Tuning a minibinder against a streptococcal sensory box protein

The target is a sensory box family protein from Streptococcus, possibly a single domain of it: MKNERIQILKEILLKLHLGASPESVQEDFNNHLPMEITFVNKDNLFQYYNDFAPTEEMIFKRTPSQVGRQVELCHPPKVLEKVKSVIEQLRSGQKEEVTMWFKSERLNKFVHVTYKAVHDQNNEFQGVLEYVQDIQPYRDITSDFKRDID

The starting design is a 63-residue minibinder: NKKKKKLKKKIKKKYSFFFSILEVFFGVDVDDVDVSDIEASSEEDFETKLMIKVLEFILKKLS

Computed backbone of the complex, before any changes:
């Protein structure tokens, strides 16, 4: 994990030195993170998702057509009140982070979701960063250590 | 230096989402990155050099 992060950063740095734009490098980095990332801005617009996997393989399916839409239009009515509540808790400063998790029977994955408030340098709310992981591999760890690479 | 700091703020806004990811996962505050030694021929060149300094700063923290 740490060595993999270092290698990714070194590859991105090389691309920048060779003339790649910051925008393209930003996208390369985000697409190599081991998680599904989304951002909802301060106006509640679904602004960004990373190309973590093809849409049909995503835990929460995202499409280019969702970008720029109100977050309410990107969620089923069933969960909309919960999503609104999470965003309001983060917007108001009641919480800086909200986590939730569930076992997905359909995907056979243990899904962990984090919502994180994002602020600018003036401490003004800018939006909500969401990231989603399958944590089943972490739940399967049974030894106290694995530091050698065998 | 005032001009470079103003440009840094502009670029931080432009890439606010990306820098938010870096802050969450690496504990990096872009405001801590010193820009006084950046010599750039254009705003676009400054963007690239700033991004390089931020990533180098992260690498230094990871090592």
């Amino acid at each position: 994990m740490k060595n993999e992060r270092i290698q990714i950063l070194k590859e991105i740095l090389l691309k920048l030195h060779l003339g790649a734009s910051p925008e393209s490098v930003q996208e390369d980095f985000n697409n190599h993170l081991p998680m599904e990332i989304t951002f909802v801005n301060k106006d509640n617009l679904f602004q960004y998702y990373n190309d973590f996997a093809p849409t049909e393989e995503m835990i929460f399916k995202r499409t280019p057509s969702q970008v720029g839409r109100q977050v309410e239009l990107c969620h089923p009515p069933k969960v909309l009140e919960k999503v609104k509540s999470v965003i309001e808790q983060l917007r108001s400063g009641q919480k800086e982070e909200v986590t939730m998790w569930f076992k997905s029977e359909r995907l056979n994955k243990f899904v962990h979701v984090t919502y994180k408030a994002v602020h600018d340098q003036n401490n003004e709310f800018q939006g909500v960063l969401e990231y989603v992981q399958d944590i089943q591999p972490y739940r399967d760890i049974t030894s106290d250590f694995k530091r050698d690479i065998d | 230096n005032k001009k470079k700091k103003k440009l840094k703020k502009k670029i931080k806004k432009k890439y606010s989402f990306f820098f938010s990811i870096l802050e969450v996962f690496f504990g990096v505050d872009v405001d801590d990155v010193d820009v006084s030694d950046i010599e750039a021929s254009s705003e676009e060149d400054f963007e690239t050099k700033l991004m390089i300094k931020v990533l180098e700063f992260i690498l230094k923290k990871l090592s």

All structures and binding outcomes here are computed predictions, and none has been tested by experiment.

Would we expect Lys9Pro+Lys12Arg+Ile21Lys+Ile58Phe to bind less well than the starting design? Yes, weaker binding is predicted, and the model cannot place this mutant reliably on the target. In the original binder, Lys9 and more faintly Lys12 touch the target's Gln121, Ile21 rests on its Ile37 and Leu129, and Ile58 meets its Leu9. A charge at hydrophobic position 21 and a proline in the first helix are both plausible culprits, but their effects cannot be separated. The starting sequence remains our working design, the one each mutant is built on and compared with.

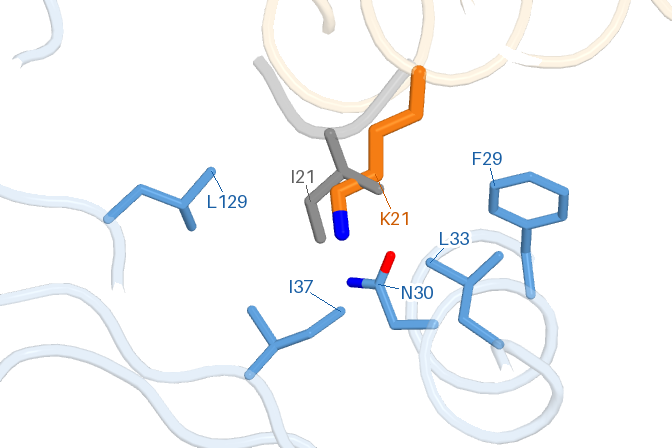
Ile21Lys near the target's Phe29, Ile37 and Leu129, with the old side chain in gray, the new one in orange and target residues in blue. These views use one predicted model apiece and draw its polar contacts as dashes; only those that persist from model to model count as bonds in the text.

Is Val24Ile likely to strengthen binding? Yes, the prediction improves. Val24, in the binder's second helix, lies against the target's Lys116 and Leu129. Isoleucine keeps only the Lys116 contact, while the backbone of neighboring binder residue Phe25 gains a hydrogen bond to the target's Arg5. The extra carbon may seat the helix a little differently, though the contacts leave the cause uncertain. Ile24 joins the working design.

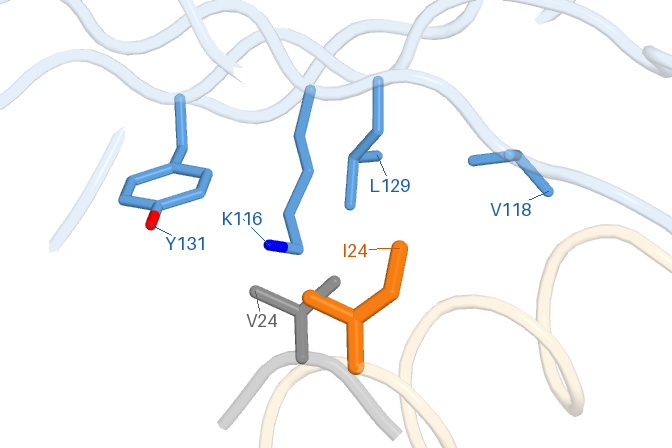
Val24Ile beside the target's Lys116, Val118, Leu129 and Tyr131.

Can Ile21Leu out-bind the working design? No, it is a predicted tie. Either side chain in the binder's second helix sits against the target's Ile37 and Leu129. The two are equal in size and similarly hydrophobic, so this patch seems indifferent to where the chain branches. Ile21 stays.

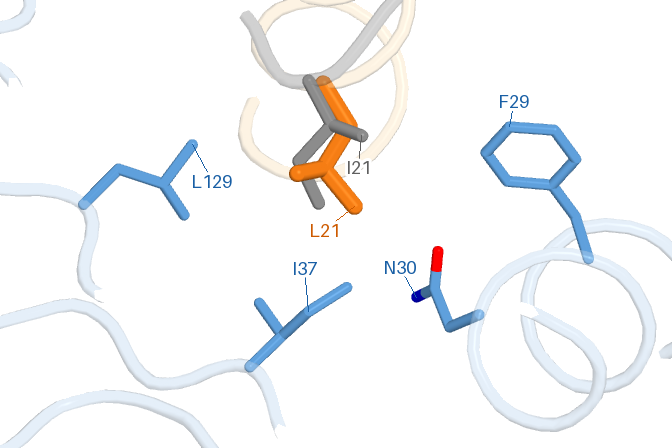
Ile21Leu with the target's Phe29, Asn30, Ile37 and Leu129.

True or false: Lys9Ile+Leu22Phe+Phe25Ala+Thr48Asp binds less tightly than the working design. True, it is predicted to be far weaker, and no dependable bound arrangement emerges. Before the change, the binder's Leu22 meets the target's Phe29, and Phe25 covers its Leu33 and Met35. Binder residues Lys9 and Thr48 only graze the target, at Gln121 and at Leu16 and Pro22 respectively. Losing the Phe25 ring probably uncovers a hydrophobic patch, though crowding at 22 or a charge at 48 could also contribute. The mutant is dropped.

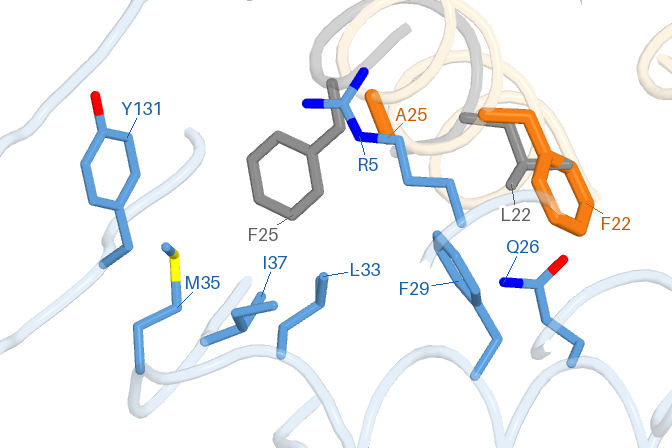
Phe25Ala and Leu22Phe with the target's Arg5, Phe29, Leu33 and Met35.

Should we anticipate weaker binding from Phe17Val+Phe26Tyr? No, much stronger binding is predicted. Both sites are in the binder's second helix. Val17 keeps the old ring's contacts with the target's Phe39 and Tyr48 and adds Leu129. Tyr26 stays against the target's Arg5 and Leu9 but leaves Phe29.

Elsewhere, the binder's Ile21 reaches the target's Phe29 and Leu33, Phe25 gives up Leu33, and Glu44 meets Pro22. A smaller residue at 17 may let the helix settle closer, and the hydroxyl at 26 may suit the polar surroundings of Arg5. Neither mutation is tested alone, and both are carried forward.

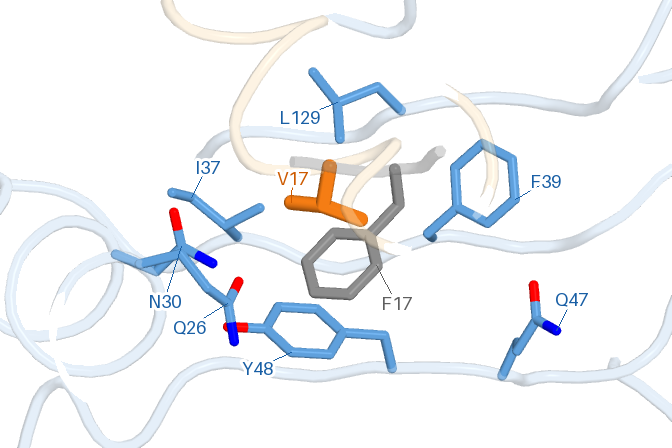
Phe17Val among the target's Ile37, Phe39, Tyr48 and Leu129.

Is Glu56Gln+Ile58Met likely to tighten binding? No, it probably weakens it a great deal. These residues in the binder's third helix keep their target partners, Leu13 for position 56 and Leu9 for 58. Farther along the interface, the binder's Tyr26 gains the target's Phe29 and Leu59 gains Leu13, but Glu44 loses Pro22 and Thr48 loses Leu16. The start of the third helix may be shifting, although that hardly explains so large a drop. Neither mutation is kept.

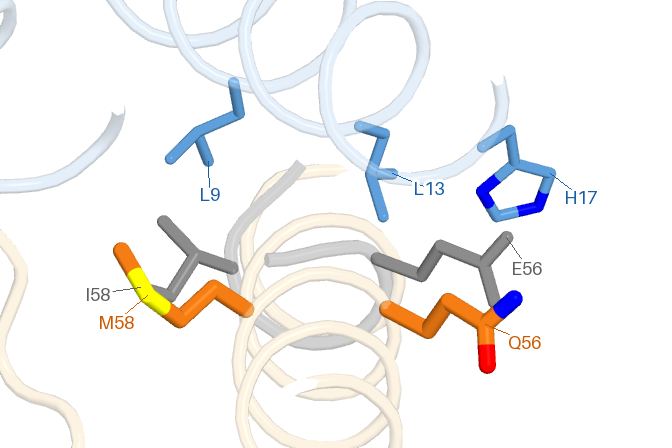
Glu56Gln and Ile58Met opposite the target's Leu9, Leu13 and His17.

Can Leu62Tyr beat the working design? No, its predicted binding falls short. Leu62, at the end of the binder's third helix, rests on the target's Ile6. Tyrosine keeps that contact and reaches the target's Lys2, while the binder's Leu55 picks up Leu9. These added contacts do not account for a loss, and Leu62 stays.

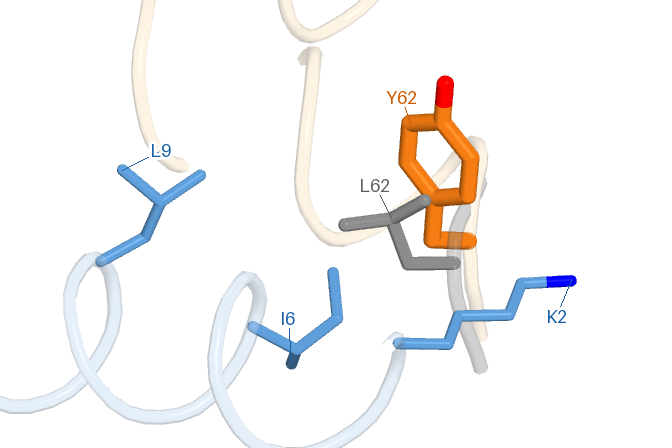
Leu62Tyr next to the target's Lys2, Ile6 and Leu9.

True or false: Ile24Tyr+Glu47Phe loosens binding. True, and the predicted loss is large. The binder's Tyr24 extends beyond the target's Lys116 to Leu129 and Tyr131, hydrogen bonding to the latter. Phe47 meets the target's Pro22 just as the glutamate does. Among several other shifts, the binder's Ile21 trades the target's Phe29 and Leu33 for Tyr48. The ring at 24 may be nudging the second helix out of position, but the mutation at 47 could share the blame. The working design is unchanged.

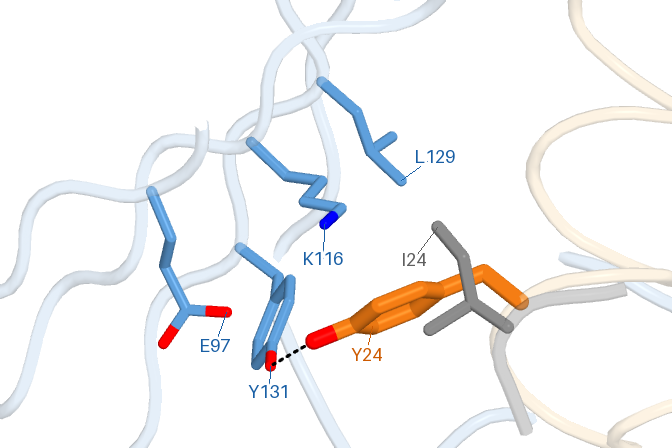
Ile24Tyr with the target's Glu97, Lys116, Leu129 and Tyr131.

Would we expect Ile21Met+Glu44Asp to bind less well than the working design? Yes, much weaker binding is expected. The binder's Met21 keeps the target's Leu33 and Ile37 but swaps Phe29 for Leu129. The shorter Asp44 no longer holds the target's Pro22, and nearby binder residues Glu47 and Thr48 lose Pro22 and Leu16 respectively. New hydrogen bonds, from the binder's Tyr15 to the target's Glu23 and from the Phe18 backbone to Gln26, apparently cannot make up for this looser packing. Both mutations are discarded.

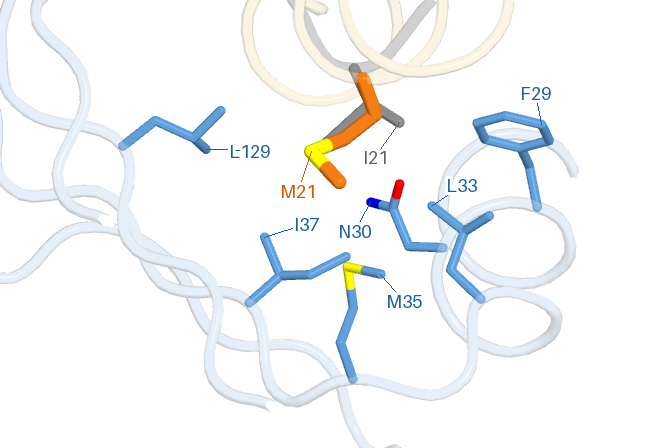
Ile21Met among the target's Phe29, Leu33, Ile37 and Leu129.

Is Ser41Lys likely to strengthen binding? No, it probably weakens it. Position 41 lies in the loop before the binder's third helix, and neither residue makes lasting contact with the target, so the interface offers no explanation. Serine often caps the start of a helix, and lysine might remove that support. Ser41 stays.

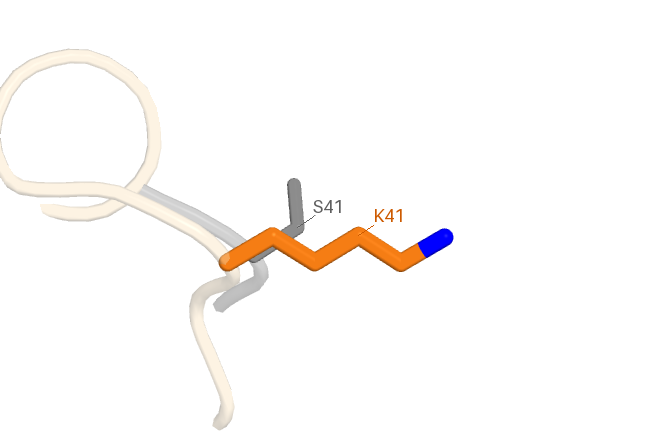
Ser41Lys, with no target residue near enough to be drawn.

Can Ser20Gly+Ile21Leu out-bind the working design? No, it is predicted to bind more weakly. The binder's Ser20 brushes the target's Val118 and Leu129, and glycine brushes only Leu129. Leu21 adds the target's Asn30 and Leu129 to the Phe29, Leu33 and Ile37 that isoleucine touches. Since Ile21Leu alone is neutral in an earlier working design, suspicion falls on glycine, whose flexibility tends to destabilize helices. The pair is set aside.

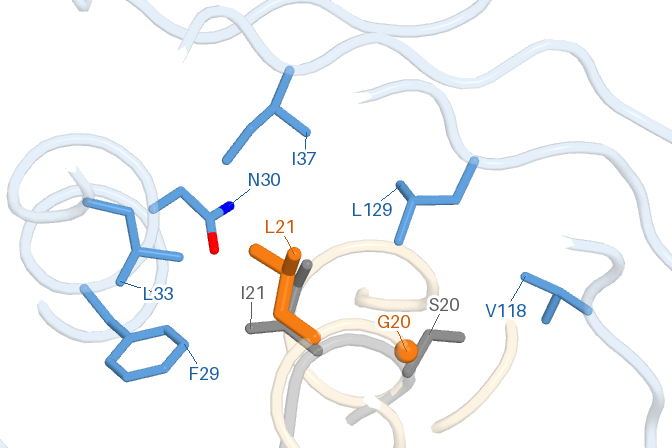
Ile21Leu and Ser20Gly with the target's Phe29, Leu33, Ile37, Val118 and Leu129.

True or false: Tyr15Ser+Ser16Ile+Ser20Ala+Ile21Leu binds less tightly than the working design. False, it is predicted to bind more tightly. In the loop before the binder's second helix, Tyr15 lies over the target's Pro22, Glu23 and Gln26, and serine replaces that packing with a hydrogen bond to Gln26. The binder's Ser16 has no regular partner, whereas Ile16 reaches the target's Phe39, Val118 and Gln126. Ala20 sits on Val118, and Leu21 again adds Asn30 and Leu129.

The binder's Glu47 also gains a hydrogen bond to the target's Gln26, Met51 meets Val25, and Tyr26 regains Phe29. New hydrophobic cover at 16 and a helix-friendly alanine at 20 are reasonable explanations, but the credit belongs to the set. All four mutations enter the working design.

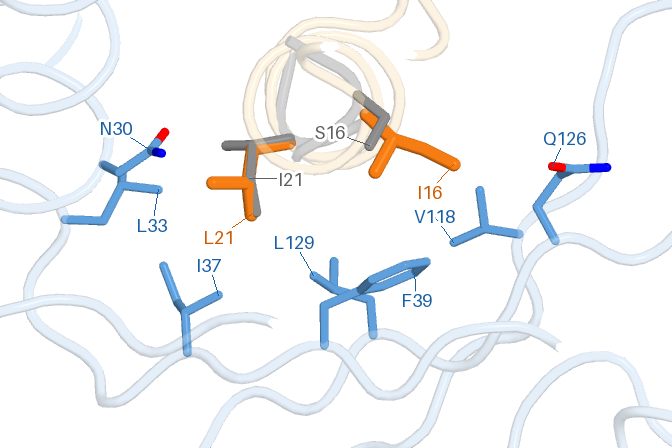
Ile21Leu and Ser16Ile with the target's Ile37, Phe39, Val118, Gln126 and Leu129.

Should we anticipate weaker binding from Leu62Phe? No, comparable binding is predicted. The binder's Phe62 still rests on the target's Ile6, although the backbone hydrogen bond that Leu62 now makes to Lys2 disappears. The binder's Ala20 also loses the target's Val118, and Phe25 loses its bond to Arg5. Set beside the earlier tyrosine, this suggests that a ring can fit here but offers no advantage. Leu62 remains.

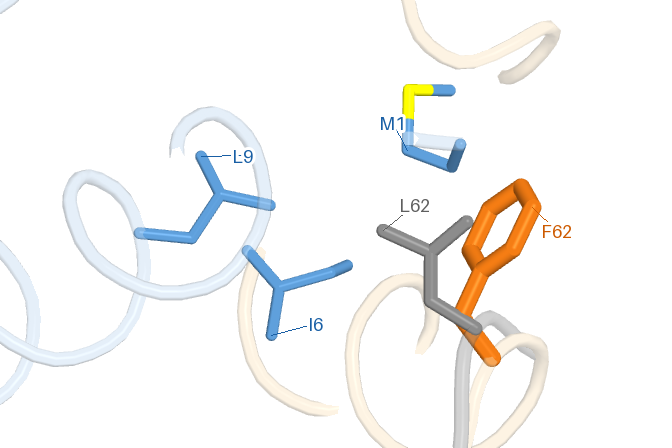
Leu62Phe near the target's Met1, Ile6 and Leu9.

Is Ile16Trp+Phe18Trp likely to improve binding? No, it is predicted to be far worse. The binder's Trp16 keeps the target's Val118 and Gln126 but leaves Phe39 for His119 and Asp120. Trp18 has the same target partners as phenylalanine, Gln26 and Phe29, and the binder's Thr48 loses Leu16. One or both indole rings may be too bulky for the start of the second helix to sit snugly. Neither is kept.

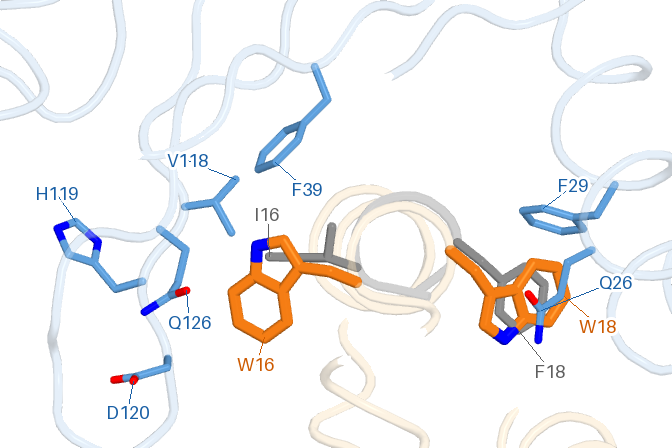
Ile16Trp and Phe18Trp with the target's Gln26, Phe29, Phe39, Val118 and Asp120.

Can Ala20Ile+Glu44Ile+Glu47Leu+Ile58Leu outdo the working design? No, its predicted binding falls far short. The binder's Ile20 adds the target's Phe39 to Val118, and Leu58 stays on Leu9. Ile44 and Leu47 still touch the target's Pro22, but leucine cannot make the glutamate's hydrogen bond to Gln26. Meanwhile the binder's Val17, Thr48 and Leu55 lose the target's Leu129, Leu16 and Ile12 respectively. Extra bulk at 20 may prop the binder away, and the missing polar contact may add to the cost. The mutant is dropped.

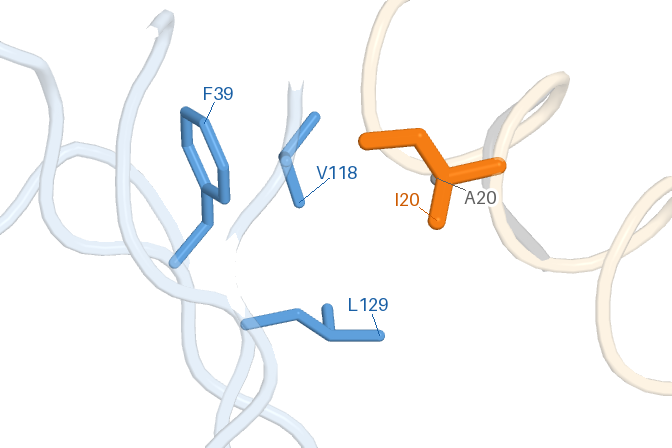
Ala20Ile facing the target's Phe39, Val118 and Leu129.

True or false: Tyr26Lys binds less tightly than the working design. True, it is predicted to be much weaker, and the model finds no convincing way to dock it. In the working design, the binder's Tyr26 nestles against the target's Arg5, Leu9 and Phe29 and hydrogen bonds to the Arg5 backbone. Lysine removes the ring and brings a positive charge toward an arginine and two hydrophobic residues. Because this is a lone mutation, it is good evidence that the position matters. Tyr26 stays.

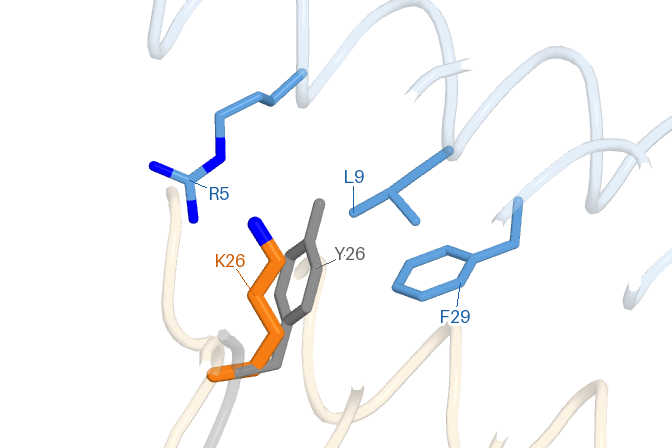
Tyr26Lys beside the target's Arg5, Leu9 and Phe29.

Would we expect Ser15Thr+Tyr26Trp+Asp31Glu+Glu56Arg to bind less well than the working design? Yes, a large drop is predicted, although the mutated sites look comfortable. The binder's Thr15 keeps the hydrogen bond to the target's Gln26, Trp26 retains tyrosine's contacts and adds Ile8, and loop residue 31 still skims Gln121. Arg56 stays on the target's Leu13 and adds a hydrogen bond to His17.

The binder's Lys14 even gains a salt bridge to the target's Glu27, but Ile16 loses Phe39 and Val118, and Lys9 loses Gln121. That lost hydrophobic packing may outweigh the gains, though no single mutation can be blamed. The working design stands.

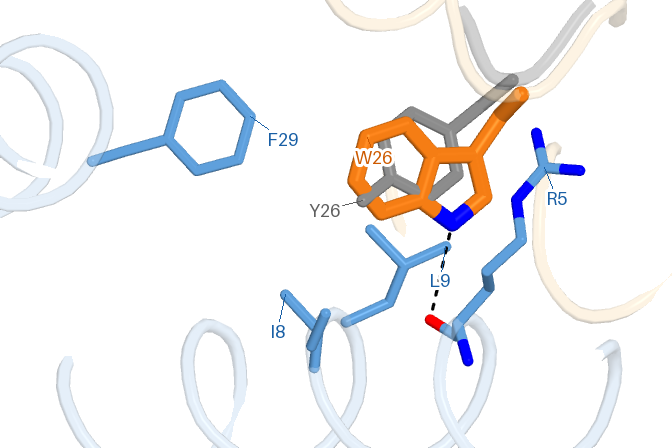
Tyr26Trp with the target's Arg5, Ile8, Leu9 and Phe29.

The best design overall therefore carries Tyr15Ser+Ser16Ile+Phe17Val+Ser20Ala+Ile21Leu+Val24Ile+Phe26Tyr. It has a confidently modelled interface and is predicted to bind far better than the start.

Its sequence is: NKKKKKLKKKIKKKSIVFFALLEIFYGVDVDDVDVSDIEASSEEDFETKLMIKVLEFILKKLS

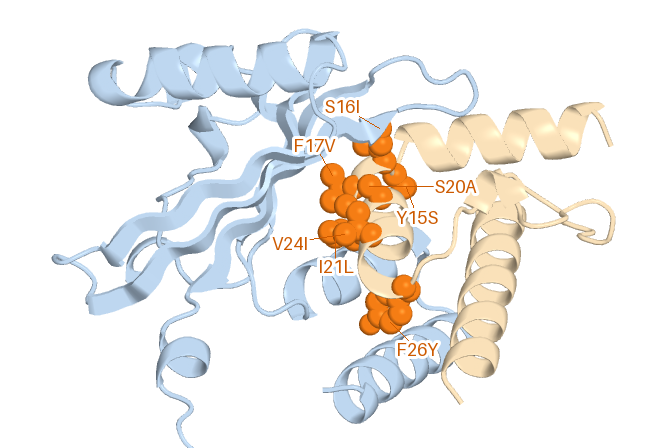
The final complex, with the target in pale blue, the binder in pale orange and the side chains that differ from the start as orange spheres.

The predictions favor a closely fitted hydrophobic second helix on the binder. Medium or small side chains suit the face that meets the target's strands: Ile16 on Phe39 and Val118, Val17 on Phe39 and Tyr48, Ala20 on Val118, leucine or isoleucine at 21 on Ile37 and Leu129, and Ile24 on Lys116 and Tyr131. The binder's aromatics sit beside these, with Phe18 sharing the target's Phe29 with Leu22, Phe25 over Leu33 and Met35, and Tyr26 against Arg5 and Leu9.

On the binder's third helix, the favored design lays Met51, Ile52, Leu55, Ile58, Leu59 and Leu62 along the target's helical surface, mainly Ile6, Leu9, Leu13 and Leu16. Polar residues finish the edge, with the binder's Ser15 and Glu47 hydrogen bonding to the target's Gln26, Glu44 on Pro22 and Thr48 on Leu16.

The clearest things to avoid in the binder are lysine at 26 or 41 and tyrosine at 62, each predicted to hurt on its own. Combined mutants also warn, less specifically, against a charge at 21, glycine at 20, losing the ring at 25, and extra bulk at 16, 18, 20 or 24. Several of the weakest mutants gain hydrogen bonds, so the predictions appear to favor preserving the snug fit of both helices over adding contacts.